# Mutating a nanobody against a Clostridium integrase

The target is an integrase from Clostridium, possibly a single domain of it: MPIVIGKEKDDDDRLYVTFNYTHDRVERIKRIEGHKWNAIKKHWSIPNNREAIDKIVLTFYDEEVMLDASLI

The starting nanobody, numbered sequentially along its chain like the target: QVQLVESGGGLVQAGGSLRLSCAASGRSFGALGMGWFRQAPGKEREFVAAIILVPGRDYYADSVKGRFTISRDNAKNTVYLQMNSLKPEDTAVYYCAATNRTSRRGGPEEKYAYWGQGTQVTVSS

The two are predicted to dock like this:
């Protein structure tokens, strides 16, 4: 399953990041400056900017990364 | 939404050069990859070139390798297609396209979700 990035509802300054859990994926998401765990929605979040998206793509270089329709 | 605007088309003599531009408009994040397709009269739209925007890998159709170069402005969601040594068979409407997923293959047009309006390139003999 791909790494999916989309708009965080009700927080214009954040993007959500979702994936099926693996220890490696969690360790990689933690390399993104400004990462946070959203305990209410139970997903990761990152700053809402292109630099953060680019860092996800570089860090998850061996996986498929997809932008959700909410970003489009 | 990703909105794509092509520019730089026109009429050029065989052997000449043109540079096409494709800009994502507005405040969208743009895409994870962008490419160029072309459609000549009476023919199917065909792949020309693509770039994965980070880390900046590029791909070309065999018919344009060595003559065309795709590139990106480092600061913007804008890609360019530098077309050198143009031939009459390069005459077509050129379309910019964008994808919302990373793919290691430039390729089939079904992977591209967003399309520009096209710009005409005409190469006279």
């Amino acid at each position: 399953m791909p790494i999916v990035i989309g708009k965080e509802k009700d927080d214009d300054d954040r993007l959500y990041v979702t994936f099926n859990y693996t220890h490696d994926r969690v360790e990689r998401i933690k390399r993104i400056e400004g990462h946070k765990w959203n305990a209410i929605k139970k997903h990761w979040s990152i700053p809402n900017n292109r630099e953060a998206i680019d860092k996800i793509v570089l860090t998850f270089y061996d996986e498929e990364v997809m932008l959700d329709a909410s970003l489009i | 939404q990703v909105q794509l605007v092509e520019s730089g088309g026109g009429l050029v003599q065989a052997g000449g050069s043109l540079r096409l531009s494709c800009a994502a408009s507005g405040r969208s994040f743009g895409a994870l990859g962008m490419g160029w397709f072309r459609q000549a009269p009476g023919k199917e739209r065909e792949f020309v070139a693509a770039i994965i925007l980070v880390p900046g890998r590029d791909y070309y159709a065999d018919s344009v390798k060595g003559r065309f170069t795709i590139s990106r402005d480092n600061a913007k969601n804008t890609v360019y297609l530098q077309m050198n040594s143009l031939k009459p068979e390069d005459t077509a409407v050129y379309y910019c396209a964008a994808t919302n997923r990373t793919s290691r293959r430039g390729g089939p047009e079904e992977k591209y979700a967003y399309w520009g309006q096209g710009t005409q390139v005409t190469v006279s003999s």

All structures and changes in binding described here come from computation, not from measurement.

## p.Tyr114Trp

The binder's Tyr114, in CDR3, rests against Ile72, the target's last residue. What does a larger aromatic ring do here?

Prediction: computed binding goes up, and this variant becomes the incumbent, the design on which the next mutations are made. Trp114 keeps the Ile72 contact, and the binder's Leu32 now also reaches the target's Val57. The broader indole probably covers the nonpolar isoleucine more fully.

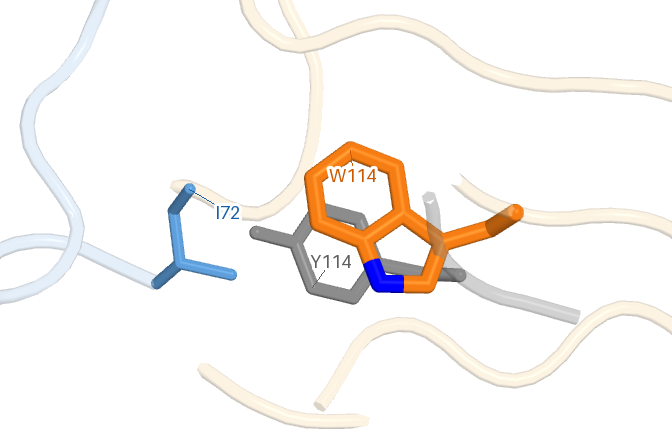
p.Tyr114Trp beside Ile72, with the old side chain in gray, the new one in orange and the target in blue. Throughout, dashed lines are the polar contacts of just the one model drawn; only those that persist from model to model count as bonds in the text.

## p.Leu32Met

Leu32, in CDR1, sits against the target's Val57, on a helix, and Val65 and Leu67, on a strand. Can methionine, also nonpolar but unbranched, take its place?

Prediction: predicted affinity falls, so leucine stays. Met32 holds Val65 and Leu67 but loses Val57, which the binder's Val54 picks up. Leucine's branched tip seems better shaped to span helix and strand.

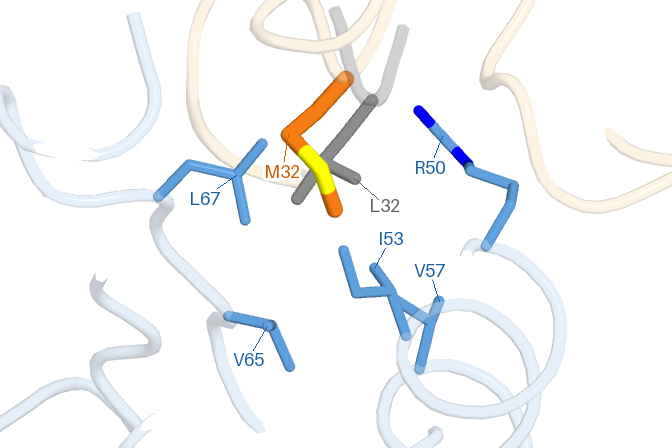
p.Leu32Met with the target's Arg50, Ile53, Val57, Val65 and Leu67.

## p.Ser103Thr

Ser103, in CDR3, has no lasting contact with the target. Does it matter if threonine adds a methyl group?

Prediction: computed binding is essentially unchanged, and the incumbent stands. Thr103 finds no steady partner either, so the methyl apparently has nothing to add.

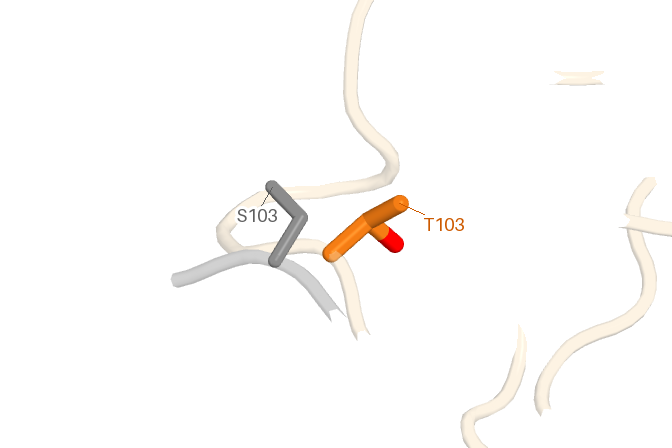
p.Ser103Thr, with no target residue near enough to draw.

## p.Arg27Ile

Arg27, in CDR1, lies against the target's Ile72 and hydrogen-bonds to its backbone. What happens with a shorter, uncharged isoleucine?

Prediction: the variant ranks about level with the incumbent and is not kept. Ile27 has no steady contact, which suggests that the arginine's interactions were worth little. A contact can appear in a structure without contributing much.

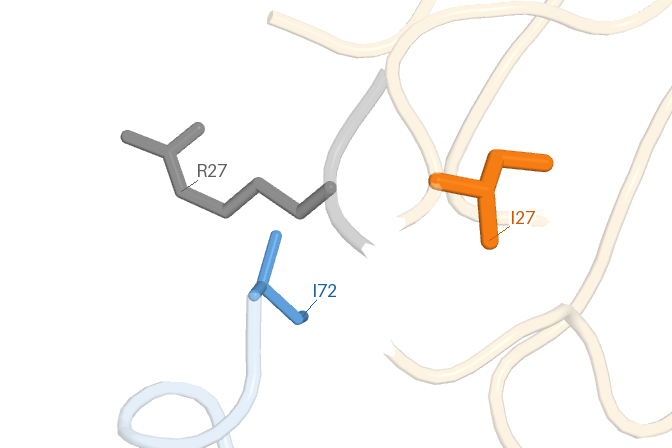
p.Arg27Ile and the target's Ile72.

## p.Arg101Trp

Arg101, in CDR3, forms a salt bridge with the target's Glu64 and leans on both that residue and Met66. How does trading the charge for an aromatic ring turn out?

Prediction: predicted binding is stronger, and Trp101 is carried forward. The salt bridge is gone, but the ring lies against Glu64 and Met66 and extends to the target's Pro2. Covering this largely nonpolar surface is probably worth more than a charge pair that must compete with water.

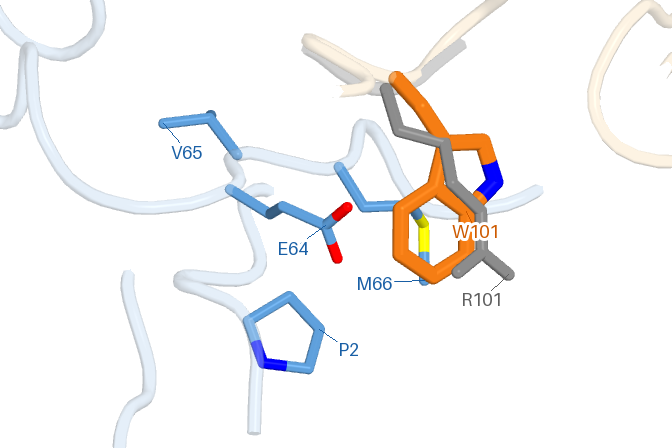
p.Arg101Trp with the target's Pro2, Glu64, Val65 and Met66.

## p.Arg104Gly

Arg104, in CDR3, only grazes Asp62 and Glu64, in an acidic loop of the target. What follows when glycine removes the side chain?

Prediction: computed binding goes down, and arginine remains. Gly104 makes no steady contact, although the binder's Ser103 gains a hydrogen bond to Glu64. A positive charge may help near these acids even without close contact, and glycine may also loosen CDR3.

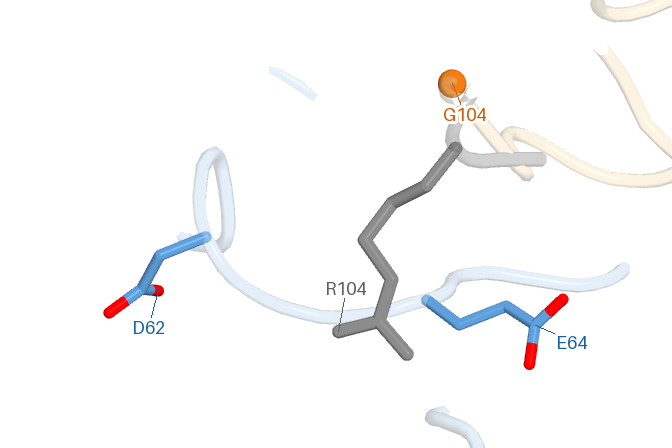
p.Arg104Gly near the target's Asp62 and Glu64.

## p.Lys111Tyr

Lys111, further along CDR3, makes a salt bridge to the target's Glu64. How does an aromatic ring fare in place of this charge?

Prediction: the variant ranks lower and is set aside. Tyr111 has no steady hold on the target. In CDR1, Gly30 gains a backbone hydrogen bond to the target's Arg50, while Phe29 stops packing against it. Unlike Trp101, this ring gives up a salt bridge and covers nothing in return, which likely explains the loss.

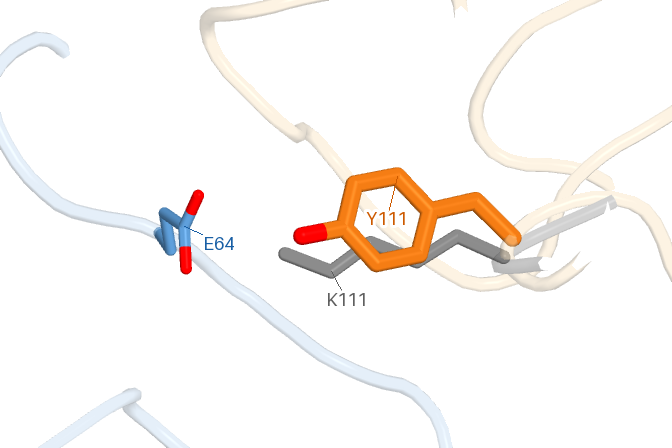
p.Lys111Tyr and the target's Glu64.

## p.Leu32Thr/p.Ser103Ala

The binder's Leu32 spans the target's Val57, Val65 and Leu67, while its Ser103 now just brushes Glu64. What if the first becomes a smaller, polar threonine and the second loses its hydroxyl?

Prediction: predicted affinity falls sharply, and neither mutation is kept. No reliable bound arrangement emerges, so there are no new contacts to read. Threonine may be too short and polar for the hydrophobic patch, but the two mutations come together and their effects cannot be separated.

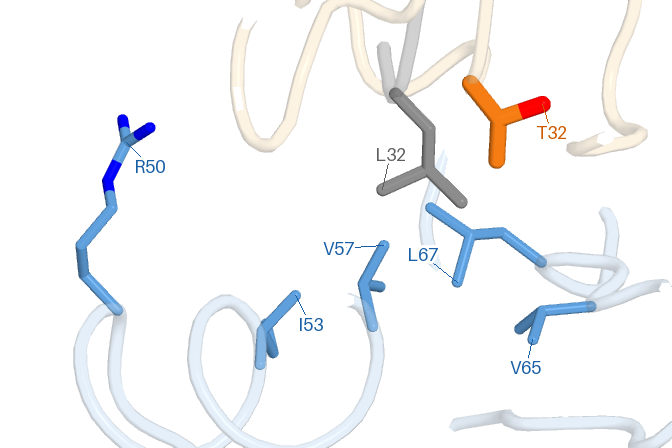
The p.Leu32Thr mutation of the pair, with the target's Arg50, Ile53, Val57, Val65 and Leu67.

## p.Gly30Asp

Gly30, in CDR1, lightly touches the target's Arg50, Leu67, Leu71 and Ile72. What does aspartate do beside an arginine and these nonpolar residues?

Prediction: the variant ranks far lower, so glycine stays. Asp30 hydrogen-bonds to Arg50 through its backbone but forms no salt bridge, and the binder's Phe29 loses its packing on Arg50. The carboxylate may be poorly accommodated in such nonpolar surroundings, or the loop may need a backbone shape that comes easily only to glycine.

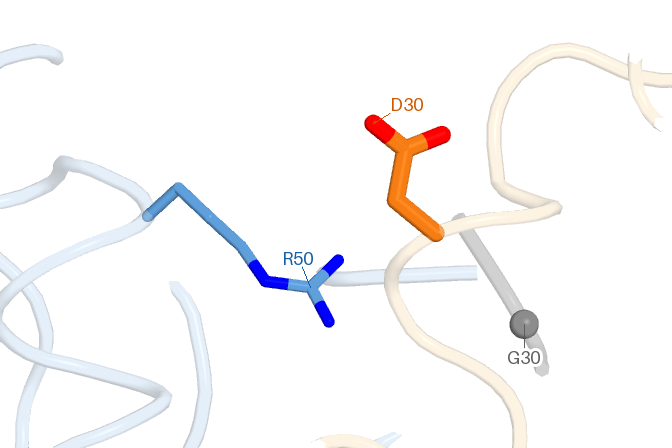
p.Gly30Asp near the target's Arg50, with the old binder laid onto the new pose.

## p.Thr102Ile

Thr102, in CDR3, pairs its backbone with that of the target's Val65, adds a side-chain hydrogen bond to the same backbone, and touches Val57. What comes of a larger, wholly nonpolar isoleucine?

Prediction: computed binding goes down steeply, and the mutation is dropped. Ile102 keeps the backbone pairing and presses on Val65, but the side-chain hydrogen bond and the Val57 contact disappear. The binder's Leu32 also loses Val57, and its Lys111 loses the Glu64 salt bridge. Such scattered losses suggest that the extra bulk pushes the interface out of place.

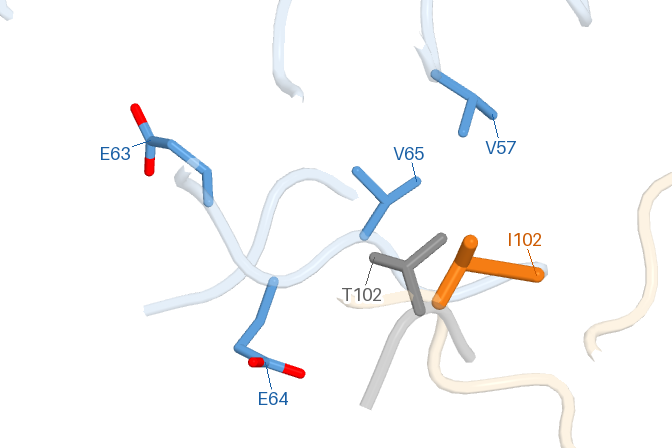
p.Thr102Ile with the target's Val57, Glu63, Glu64 and Val65.

## p.Leu32Trp

The binder's Leu32 still lies on the target's Val57, Val65 and Leu67. How does this hydrophobic patch respond to tryptophan?

Prediction: predicted binding is much weaker, and leucine is retained. The complex cannot be modelled with confidence. The indole is probably too large, and together with the methionine result this suggests that the site selects for shape as well as hydrophobicity.

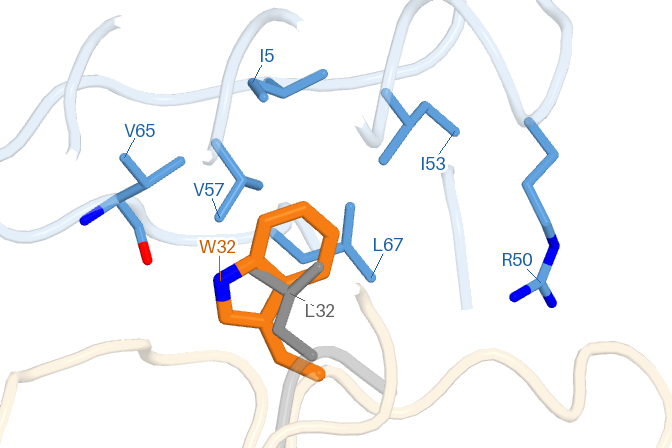
p.Leu32Trp with the target's Ile5, Arg50, Ile53, Val57, Val65 and Leu67.

## p.Trp101Ser

The binder's Trp101 covers the target's Pro2, Glu64 and Met66. Can a small, polar serine serve at this position?

Prediction: there is a large fall in predicted affinity, so tryptophan stays. Ser101 hydrogen-bonds to Glu64 but gives up all of the ring's packing, and the binder's Leu32 slips off the target's Val57. The hydrogen bond appears to be poor compensation for uncovering Pro2 and Met66.

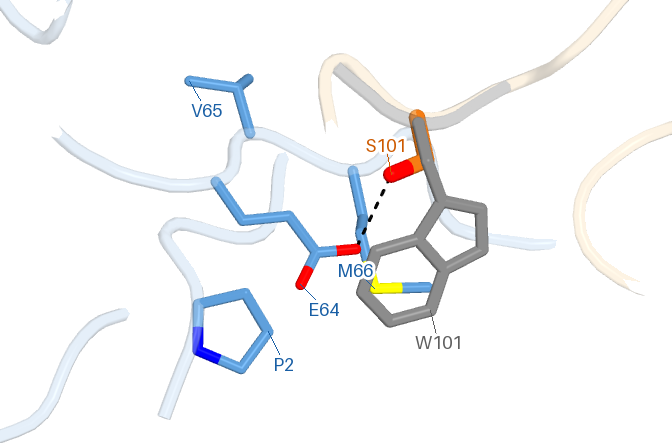
p.Trp101Ser with the target's Pro2, Glu64, Val65 and Met66.

## p.Arg104Pro

The binder's Arg104 skims the target's Asp62 and Glu64. What is the effect of proline, which restricts the backbone where glycine frees it?

Prediction: this variant ranks far below the incumbent and is discarded. Pro104 has no steady contact, the binder's Lys111 loses its salt bridge to Glu64, and its Phe29 loses packing on Arg50. Like glycine, proline removes a positive charge near the acidic loop. Its rigid ring and missing backbone NH may also distort CDR3.

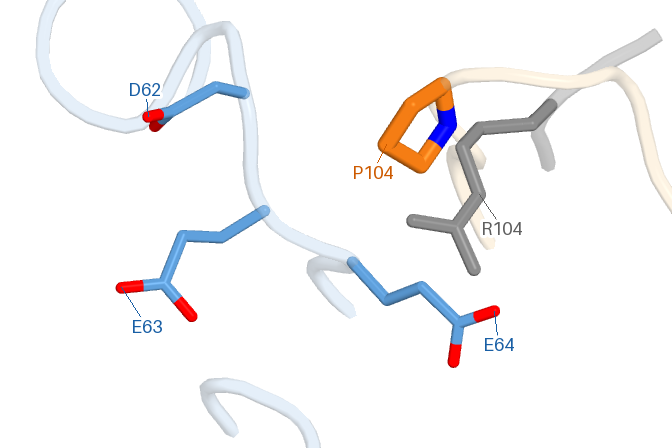
p.Arg104Pro near the target's Asp62, Glu63 and Glu64.

## p.Thr102Ala

The binder's Thr102 touches the target's Val57 and hydrogen-bonds to the Val65 backbone through both main chain and hydroxyl. What happens when it is trimmed to alanine?

Prediction: predicted affinity rises, making this the new incumbent. Ala102 loses the hydroxyl's bond but preserves the backbone pairing and the Val57 contact. The binder's Arg57, in CDR2, now meets the target's Tyr61, and its Ser103 hydrogen-bonds to Glu64. Isoleucine and alanine both lack the hydroxyl, so size probably explains their opposite outcomes: a small side chain may let the loop settle against the strand.

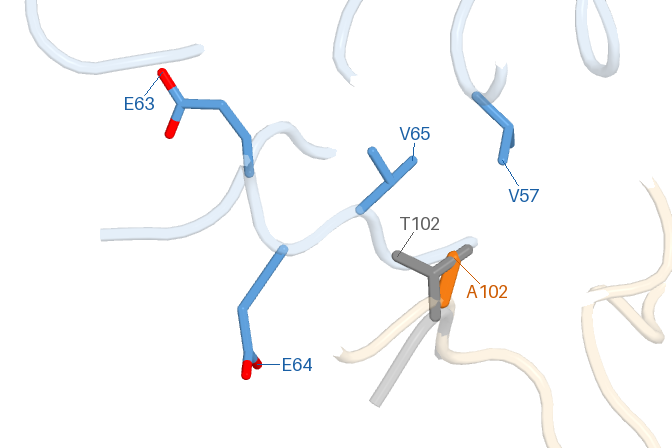
p.Thr102Ala with the target's Val57, Glu63, Glu64 and Val65.

## p.Trp101Arg

In this incumbent, the binder's Trp101 rests on the target's Pro2 and Met66. With alanine now next door, how does the original arginine compare?

Prediction: computed binding goes down by a wide margin, and Trp101 remains. Arg101 restores the Glu64 salt bridge and touches Met66, but does not reach Pro2. The binder's Ser103 still contacts Glu64 but no longer hydrogen-bonds to it. Both arginine and serine offer Glu64 a polar partner and both rank below tryptophan, so broad packing seems to matter more here.

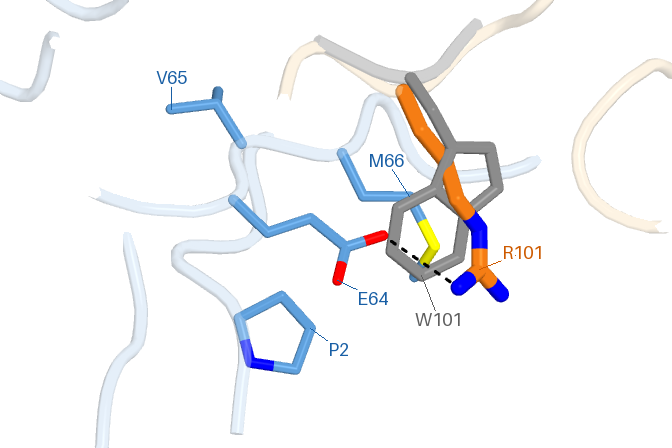
p.Trp101Arg with the target's Pro2, Glu64, Val65 and Met66.

## p.Arg27Gln

By this stage the binder's Arg27 has no persistent contact with the target. Does a neutral, polar glutamine make a difference?

Prediction: predicted affinity holds about steady, and the incumbent is unchanged. Gln27 does not engage the target either. As with isoleucine, the position seems largely indifferent to the swap.

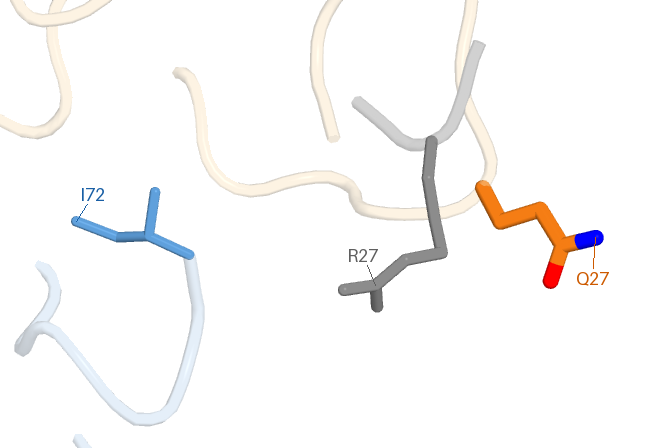
p.Arg27Gln and the target's Ile72.

## p.Ala31Ile/p.Ala113Ile

Ala31, in CDR1, hydrogen-bonds through its backbone to the target's Arg50, while Ala113, in CDR3, has no steady contact. What if both become isoleucine?

Prediction: predicted binding is stronger, and both mutations join the incumbent. Ile31 keeps the backbone bond, and Ile113 now packs against the target's Ile72, as Trp114 does. That added nonpolar contact is a plausible reason, but neither mutation is tried alone, so the gain belongs to the pair.

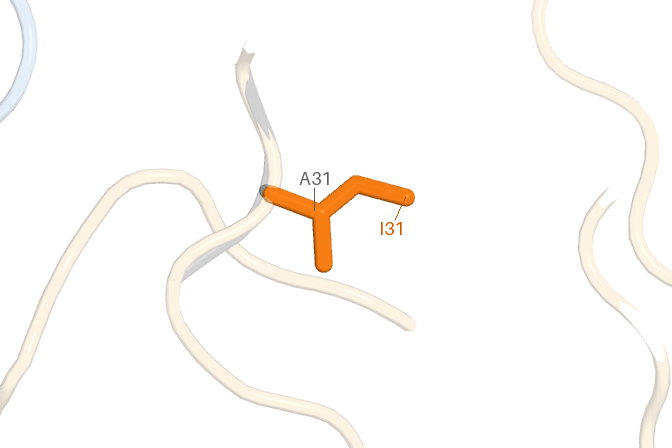
The p.Ala31Ile mutation of the pair, with no target residue near enough to draw.

## p.Pro108Ile

Pro108, in CDR3, makes no regular contact with the target. What does isoleucine do in its place?

Prediction: the ranking hardly moves, and proline is kept. Ile108 also stays clear of the target, so its hydrophobic side chain presumably has no target surface to cover.

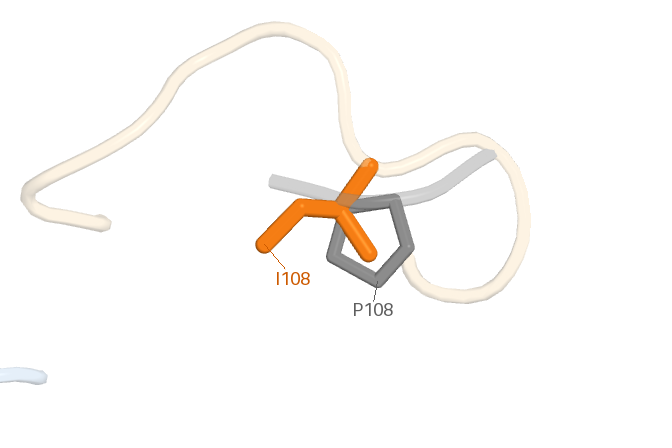
p.Pro108Ile, with no target residue close enough to be shown.

## The resulting design

The best design overall carries p.Ala31Ile/p.Arg101Trp/p.Thr102Ala/p.Ala113Ile/p.Tyr114Trp. It ranks far higher than the starting nanobody, and its interface is predicted with confidence.

Its sequence is: QVQLVESGGGLVQAGGSLRLSCAASGRSFGILGMGWFRQAPGKEREFVAAIILVPGRDYYADSVKGRFTISRDNAKNTVYLQMNSLKPEDTAVYYCAATNWASRRGGPEEKYIWWGQGTQVTVSS

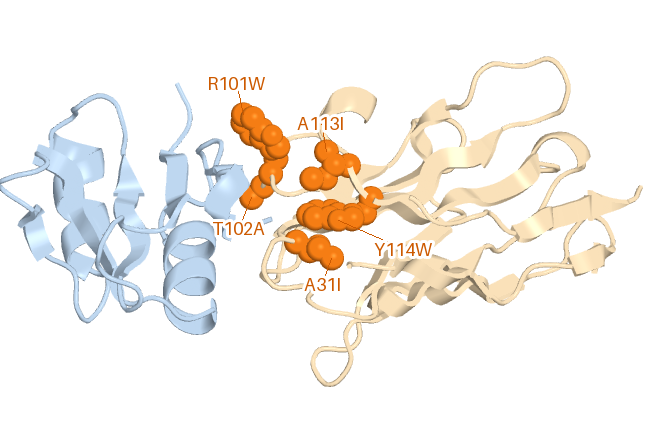
The whole final complex, with the target in pale blue, the binder in pale orange and the side chains that differ from the start as orange spheres.

## What does this target want from a binder?

The predictions favor a close hydrophobic fit, supported by backbone pairing along the target's strand. The binder's Leu32 suits the patch formed by Val57, Val65 and Leu67, and its Asn100 and Ala102 pair with the backbones of Leu67 and Val65. Position 102 does best with a small side chain. The binder's Phe29 covers Asn49, Arg50, Ile53 and Leu71, and its Val54 meets Asp54 and Leu58, though neither these two nor Asn100 is tested by mutation.

Around that center, larger nonpolar groups are favored where there is surface to cover: Trp101 over the target's Pro2 and Met66, and Trp114 against Ile72. Ile113 also reaches Ile72, but its benefit is predicted only together with Ile31. Near the target's acidic Asp62 and Glu64, the predictions favor keeping the binder's positive Arg104 and Lys111.

They argue against a different size or shape at binder position 32, aspartate in place of Gly30, added bulk at 102, arginine or serine at 101, glycine or proline at 104, and tyrosine at 111. The single mutations tried at 27, 103 and 108, none of which leaves a steady contact with the target, make little difference to computed binding.